# Reshaping a nanobody against a Clostridium HTH deoR-type protein

The target was an HTH deoR-type domain-containing protein from Clostridium.

Target sequence: MLKERDRKVLSYIENYKSISLNQITNIFFNCSYETARRRMKQLEEMGLVKSIRNNLLNNKVYFIEKISTDHNLLITEFLSIIKSHGGKIEEFKIQPQYMNGKIRPDAKIIFSYNNLVYFNLLEVDLTHYTSNSKMQRYESLYKTGEVQSDNYGAVPRIVIARPTKGIRYNSKNFRVLYTDLYYNNFLDIIV

Starting nanobody, numbered sequentially along the chain: QVQLVESGGGLVQAGGSLRLSCAASGRTFSIKNMAWFRRAPGKEREFVAAINWSDGRAYYTDSVKGRFTISRDHAKNTVSLQMNSLRPEDTAVYYCAASEDLYLFPLSGSSWGQGTRVTVSA

Backbone model:
């Protein structure tokens, strides 16, 4: 018998194709790993999901028909990390579009933590780095005011998740924050 | 700390106008953004308008664009919301908020006013 939480998990998989067990635990099960593990095993036994080992996350990943890219899993990892630290996801949108599609961040994430609301656009640089030309498009976006209107007047921070350290872009108009692919510096840099 | 006091709420018929005002005192030199939010009965707080304190650039939620105008007065440390062409769905308690950061907004505390009620009758 499906519960409301199960429907939310399945809906996430339908929309975003796959999600790891650790991400399910943090996002949907209030960090209760054994409860999440047992329930996902039951859903798999019912034939509602399948699973496979994902080497990047070193974790079981659940899917229905298609497995998403590692890139999408790393977007979901940001939500998981926020939840694991006691944050609350206020808004989440995959590939929001600005300037009539001229710039498409990987995600928009608004979250609250310790009585503050944080406004972010996420770029996951798994196989390609965020180029200087893309950062110039962010400068143009800032000048239009469109992204501020979408973020309640706040200037969203550009969070770049990447596998290795590299050259950093600095802006006079917005913050650019750099993290590893797994957001290990969440407490030091992100909040 | 910044302290905020709203005024200008009231009862108005649909199509009418109201001007809300929010006076800031205390550490006003640290303000980076000021905003208006509103909460209708039984609903979550929603963004209405914001203004960048230094350059005066204004931002609006879609439902109020063209009808509402936010402005600021550095000399008086005030932000105002001119609300024209009011509709029944604009009925809410309106809250003024200030942030000392362009990237963050506080969820509660002294950076928020206590609110002023706007009622728009059909």
């Amino acid at each position: 018998m499906l519960k409301e939480r199960d429907r939310k998990v399945l809906s996430y998989i339908e929309n975003y194709k796959s999600i790891s067990l650790n991400q399910i635990t943090n996002i949907f099960f209030n960090c209760s790993y054994e409860t999440a593990r047992r329930r996902m095993k039951q859903l798999e036994e019912m034939g509602l999901v399948k699973s496979i080992r994902n080497n990047l996350l070193n974790n079981k990943v659940y899917f229905i028909e298609k497995i998403s890219t590692d890139h999408n899993l790393l977007i979901t990892e940001f939500l998981s990390i926020i939840k694991s630290h006691g944050g609350k996801i206020e808004e989440f949108k995959i590939q929001p579009q600005y300037m009539n599609g001229k710039i498409r961040p990987d995600a928009k994430i608004i979250f609250s933590y310790n009585n503050l609301v944080y406004f972010n656009l996420l770029e996951v640089d798994l196989t390609h780095y965020t180029s200087n030309s893309k950062m110039q498009r962010y400068e143009s976006l800032y000048k239009t005011g469109e992204v501020q209107s979408d973020n309640y007047g706040a200037v969203p921070r550009i969070v770049i998740a990447r596998p290795t350290k590299g050259i950093r872009y600095n802006s006079k108009n917005f913050r650019v924050l750099y993290t590893d692919l797994y957001y290990n510096n969440f407490l030091d840099i992100i909040v | 700390q910044v302290q905020l006091v709203e005024s200008g709420g009231g009862l108005v018929q649909a199509g009418g106008s109201l001007r809300l005002s929010c006076a800031a005192s205390g550490r006003t030199f640290s303000i980076k953004n000021m905003a208006w939010f509103r909460r209708a009965p039984g609903k979550e707080r929603e963004f209405v308008a914001a203004i960048n304190w230094s350059d005066g650039r204004a931002y609006y939620t879609d439902s109020v664009k063209g009808r509402f105008t936010i402005s600021r007065d550095h000399a008086k440390n005030t932000v105002s919301l001119q609300m024209n062409s009011l509709r029944p769905e604009d009925t809410a308690v309106y809250y003024c908020a200030a942030s000392e950061d362009l990237y963050l907004f506080p969820l509660s505390g002294s950076s928020w006013g206590q609110g002023t009620r706007v009622t728009v009758s059909a």

All the structures and binding effects described here were predicted by computation, not measured.

## Design 1: R57S + L104A

Swapping R57S + L104A into the starting nanobody reduced predicted binding. In CDR2, R57 had hydrogen-bonded to the backbone of target K143 and T144, while L104 in CDR3 had rested against target Y118. The variant could not be placed reliably, so the effect of each shorter side chain was unclear.

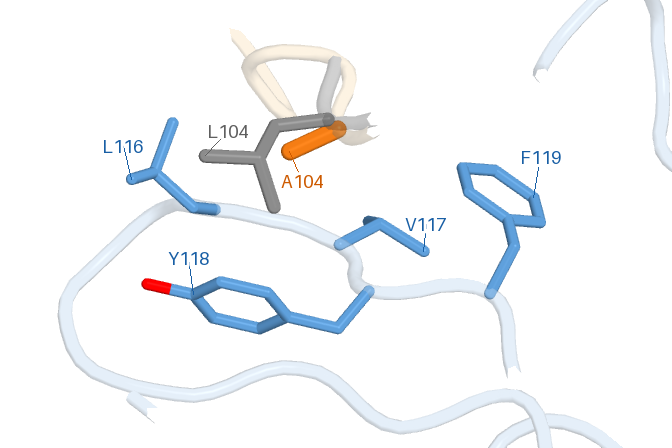
L104A beside target Y118, with the old side chain gray, the new one orange and target residues blue. Dashes in these pictures mark polar contacts in a single prediction; the text follows the consensus of the predictions, so the two can differ.

## Design 2: Y103W + P106F

Y103W + P106F ranked far lower than the start. Nanobody Y103 had lain against target V155, R157, F174 and R175, while P106 only grazed target N115 and L116. No dependable binding geometry emerged. The larger rings may have crowded the site, or losing proline may have loosened CDR3.

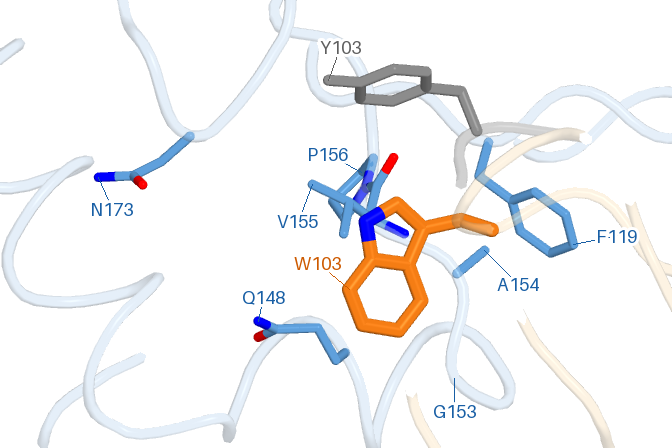
Y103W laid onto the earlier pose, near target F119, V155 and P156.

## Design 3: Y103G + L104D

With Y103G + L104D, predicted binding was much weaker, and the nanobody's position became uncertain. Glycine removed the tyrosine side chain, and aspartate put a charge where leucine had met target Y118. Extra flexibility or the cost of burying that charge could explain the loss.

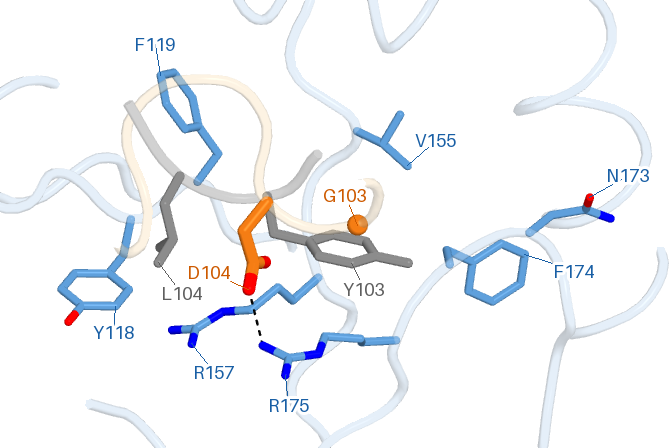
Y103G + L104D near target Y118, V155 and R175.

## Design 4: L104A + F105M

L104A + F105M greatly improved predicted binding and became the current lead. Alanine still touched target Y118. Methionine kept phenylalanine's backbone hydrogen bond to target V117 and added packing against V117 and F119. Its flexible, nonpolar chain may fit this strand better than a rigid ring, though neither swap was tested alone.

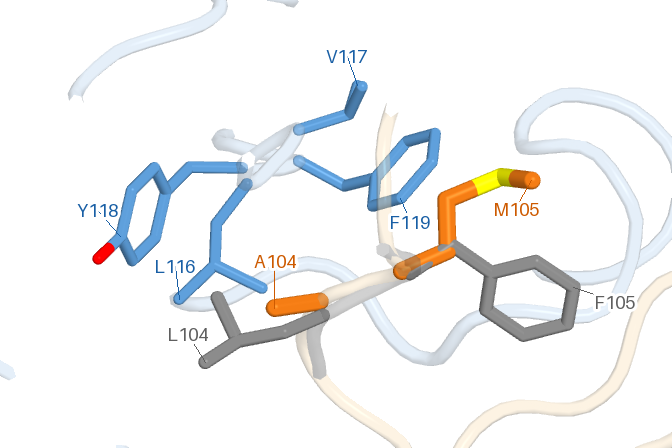
L104A + F105M along target V117, Y118 and F119.

## Design 5: N33Y + Y59R

Added to the current lead, N33Y + Y59R lowered predicted affinity sharply. In CDR1, N33 had hydrogen-bonded to the backbone of target G153, and in CDR2, Y59 had covered target G145, Q148, S149 and G153. The new contacts were unresolved, but arginine may be a poor substitute for a flat ring over glycines.

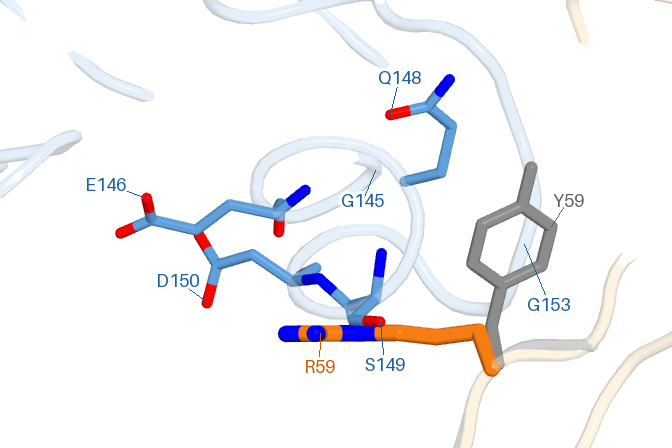
Y59R laid onto the earlier pose, near target G145, Q148 and S149.

## Design 6: R57L + Y103I

R57L + Y103I ranked far lower, with no trustworthy placement. Leucine's side chain could not reproduce R57's hydrogen bond to the target K143 backbone. Isoleucine, which branches close to the backbone, may also have fitted poorly where tyrosine had met target V155 and R157.

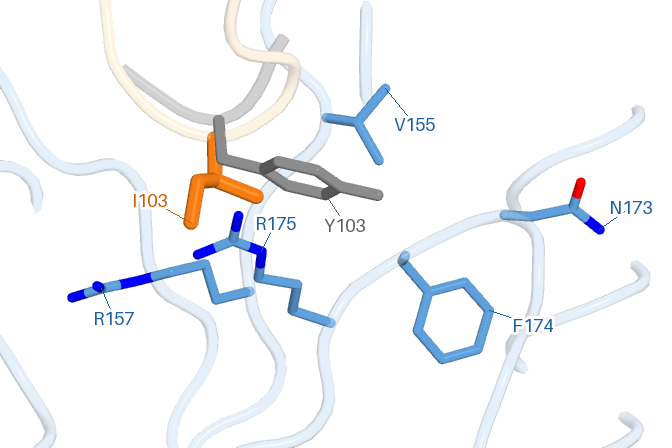
Y103I near target V155, R157 and F174.

## Design 7: R57L + Y59F

Under R57L + Y59F, the modelled interface deteriorated badly. Both swaps stripped polar groups from CDR2, where it had met the target helix around K143 and Q148. Their loss may have mattered, but the model was too uncertain to show how.

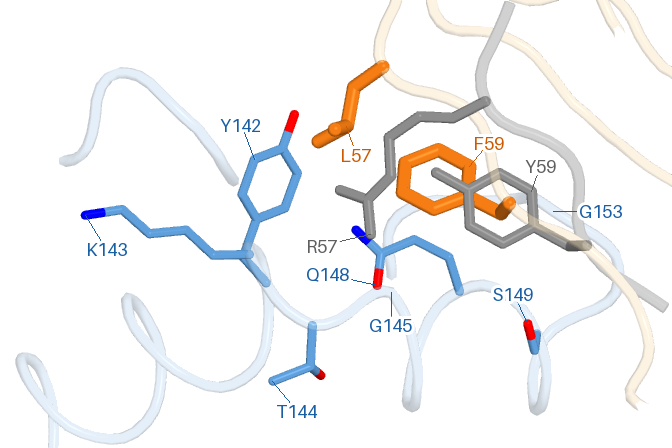
R57L + Y59F beside target K143, G145 and Q148.

## Design 8: Y59Q + Y103N

Y59Q + Y103N made predicted binding much weaker. Smaller amides replaced the rings that had lain against the target's Q148 and R157 patches. Lost packing was a plausible cause, although no reliable arrangement was found.

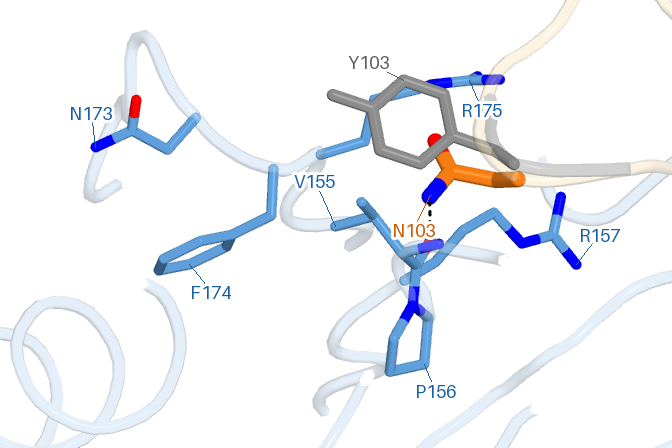
Y103N near target V155, R157 and R175.

## Design 9: Y59H + M105L

For Y59H + M105L, predicted affinity was far lower. Histidine reached target Q148 and G153 but lost G145 and S149. Leucine kept the backbone bond to target V117 and the contact with F119, but no longer packed against V117. Nanobody N33 also lost its hydrogen bond, so several small losses may have added up.

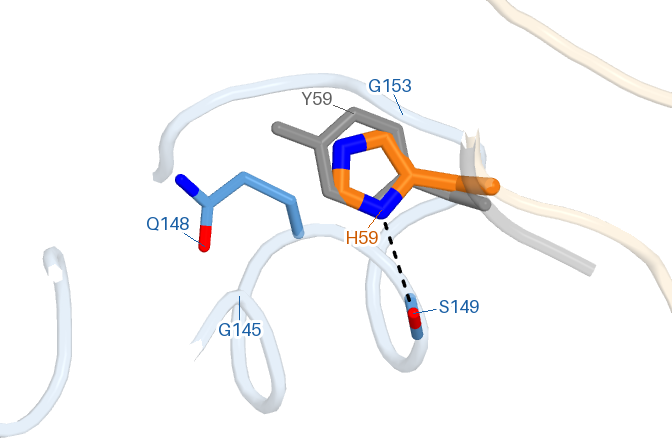
Y59H beside target G145, Q148, S149 and G153.

## Design 10: N33R + M105L

N33R + M105L greatly reduced predicted binding. Arginine traded the hydrogen bond to target G153 for packing against G153 and A154, and leucine again lost the packing against target V117. A new contact between nanobody L102 and target V155 apparently did not compensate.

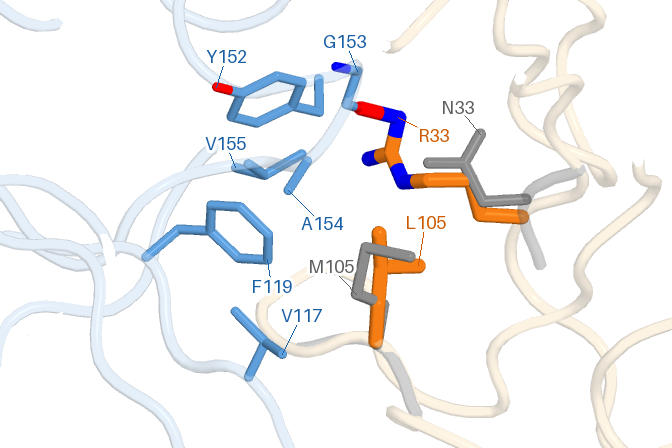
N33R + M105L with target V117, F119, G153 and A154.

## Design 11: N33I + L107D

N33I + L107D left predicted binding essentially unchanged and was not kept. Isoleucine touched target A154 instead of bonding to G153. Aspartate preserved leucine's backbone bond to target N115 and its packing against N115 and V117, but sat near the target's negative E90. Nanobody M105 lost its V117 packing, and S108 its bonds to N115. The contacts did not explain why this cost so little.

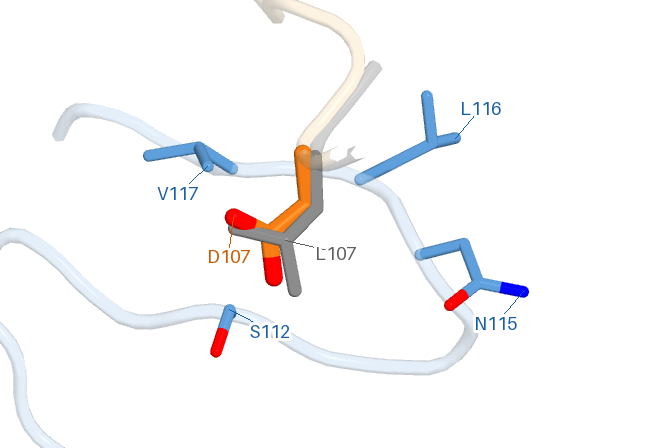
L107D beside target N115 and V117.

## Design 12: Y103A + S108R

Y103A + S108R ranked higher and became the current lead, carrying L104A + F105M forward. Of tyrosine's target contacts, alanine retained only R157, but it gained a backbone hydrogen bond with target F119. R108 kept a backbone bond to target N115 while losing serine's additional bond.

Nearby, nanobody D101 regained a salt bridge to target R175 seen in the starting design, and L102 packed against target V155. A smaller residue at 103 may have let CDR3 settle closer, though the swaps were not separated.

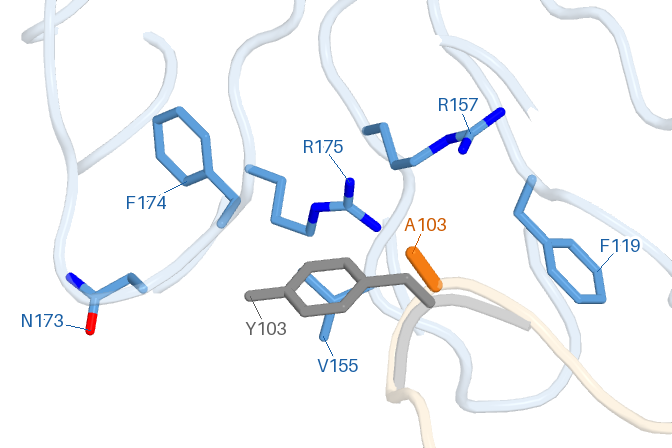
Y103A near target F119, V155, R157 and R175.

## Design 13: N33D + Y59F

N33D + Y59F gave much weaker predicted binding than the new lead, and no clear placement. Nanobody N33 had by now only brushed target G153 and A154, while Y59 still covered its patch. Either the added charge or the missing hydroxyl could have been responsible.

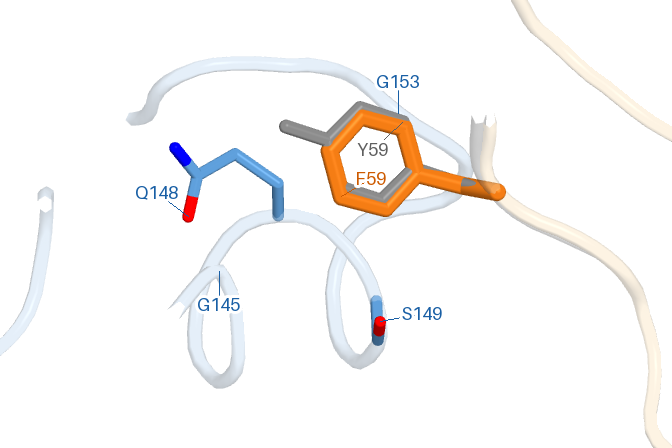
Y59F laid onto the earlier pose, beside target G145, Q148, S149 and G153.

## Design 14: D55G + A103M

After D55G + A103M, the modelled interface deteriorated severely, leaving the new contacts unknown. Nanobody D55 had hardly reached target Y142, though glycine could have loosened CDR2. Methionine may have been too large to preserve A103's backbone bond to target F119.

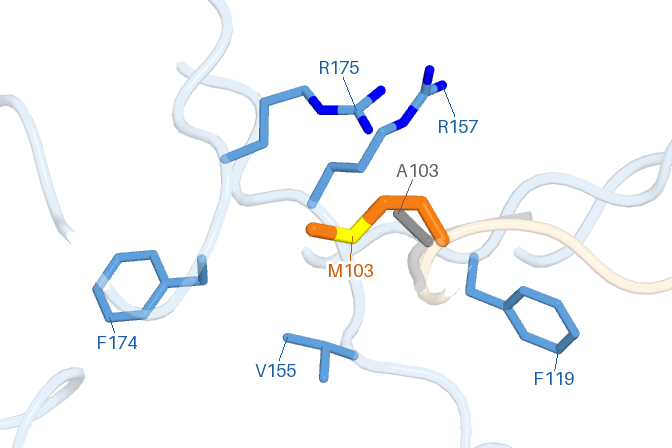
A103M near target F119, V155 and R157.

## Design 15: A103Q + A104H

A103Q + A104H ranked far lower. Glutamine retained target R157 and added packing and a hydrogen bond with R175, while histidine still met target Y118. However, the backbone bond to target F119 disappeared, suggesting that close backbone pairing mattered more than extra side-chain contacts.

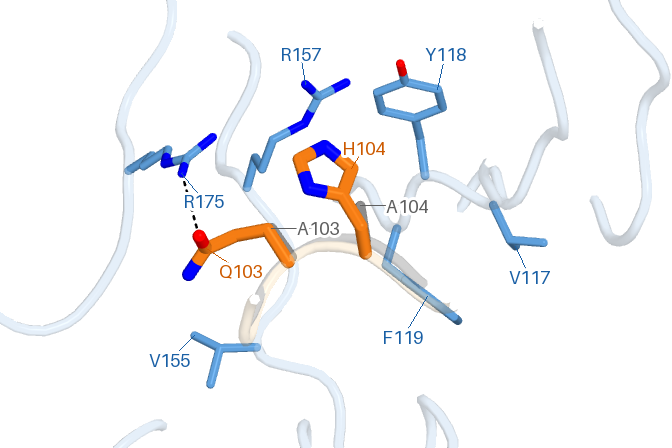
A103Q + A104H with target Y118, F119, R157 and R175.

## Design 16: Y59Q + L102I

With Y59Q + L102I, predicted affinity was much lower and the binding geometry unresolved. Glutamine removed the ring facing the target helix. Isoleucine's branching may also have disturbed the backbone bond and packing that L102 had made with target V155.

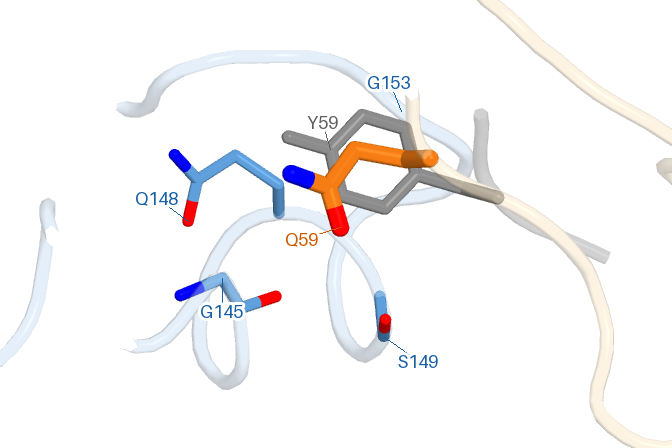
Y59Q beside target G145, Q148, S149 and G153.

## Design 17: A103Y + P106N

A103Y + P106N reduced predicted binding steeply, with no convincing placement. Restoring tyrosine may have broken the backbone bond to target F119. Earlier leads had accommodated tyrosine, however, so losing proline may also have mattered, despite its slight contact with the target.

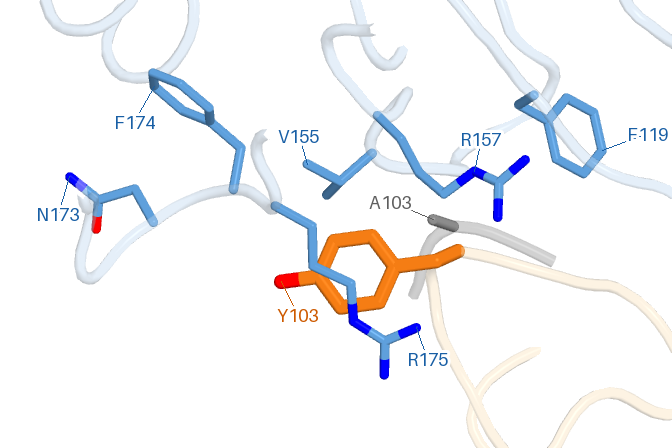
A103Y near target F119, R157 and F174.

## Design 18: R57S + R108S

R57S + R108S ranked about level with the current lead, which stayed in place. S57 made no lasting contact where arginine had bonded to the backbone of target Y142 and K143. S108 recovered its extra hydrogen bond to target N115. The effects may have cancelled, or both may have been small.

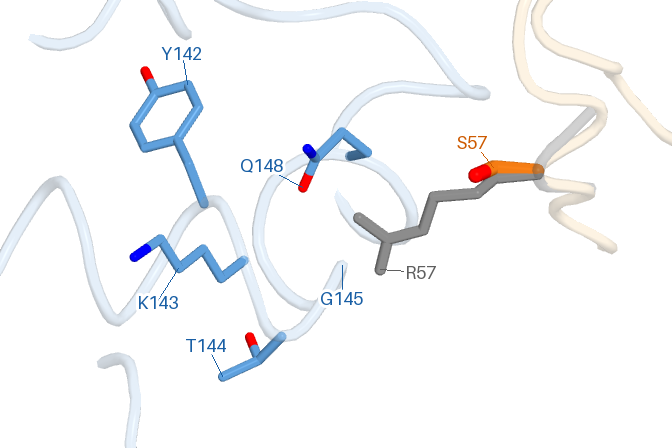
R57S near target Y142, K143 and T144.

## What this target wants from a binder

Design 12 was the best overall, combining Y103A + L104A + F105M + S108R. It ranked far higher than the start, and its interface was predicted with confidence.

Final sequence: QVQLVESGGGLVQAGGSLRLSCAASGRTFSIKNMAWFRRAPGKEREFVAAINWSDGRAYYTDSVKGRFTISRDHAKNTVSLQMNSLRPEDTAVYYCAASEDLAAMPLRGSSWGQGTRVTVSA

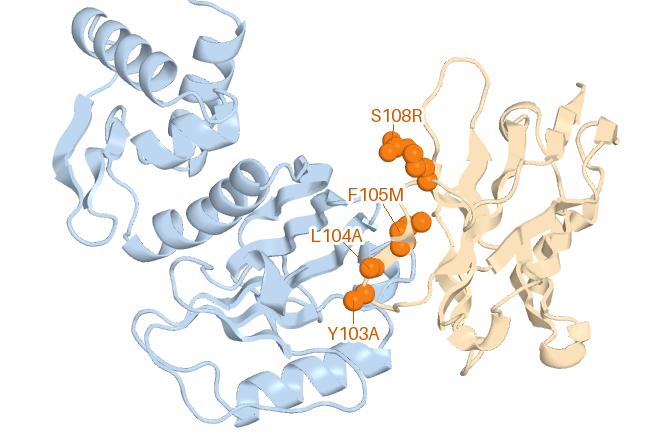
The final complex, with the target pale blue, the nanobody pale orange and side chains that differ from the start as orange spheres.

The predictions favored a CDR3 that pairs its backbone with the target's: nanobody L102 with V155, A103 with F119, M105 with V117 and L107 with N115. Small side chains at 103 and 104 and flexible, nonpolar methionine at 105 suited that arrangement, although all arrived in paired swaps. An acidic residue at 101 supplied a salt bridge to target R175.

Outside CDR3, the predictions favored keeping tyrosine at 59, over target G145, Q148, S149 and G153. Every design that replaced it ranked far lower, always alongside a second swap. Framework F47, never varied, provided aromatic packing against target Y152. Positions 57 and 108 looked more forgiving in the final design, where they accepted serine together.

The modelled results argued against restoring bulk at 103 and 104 and, less directly, against leucine at 105 or replacing P106. At this site, they favored side chains that left room for the two backbones to meet.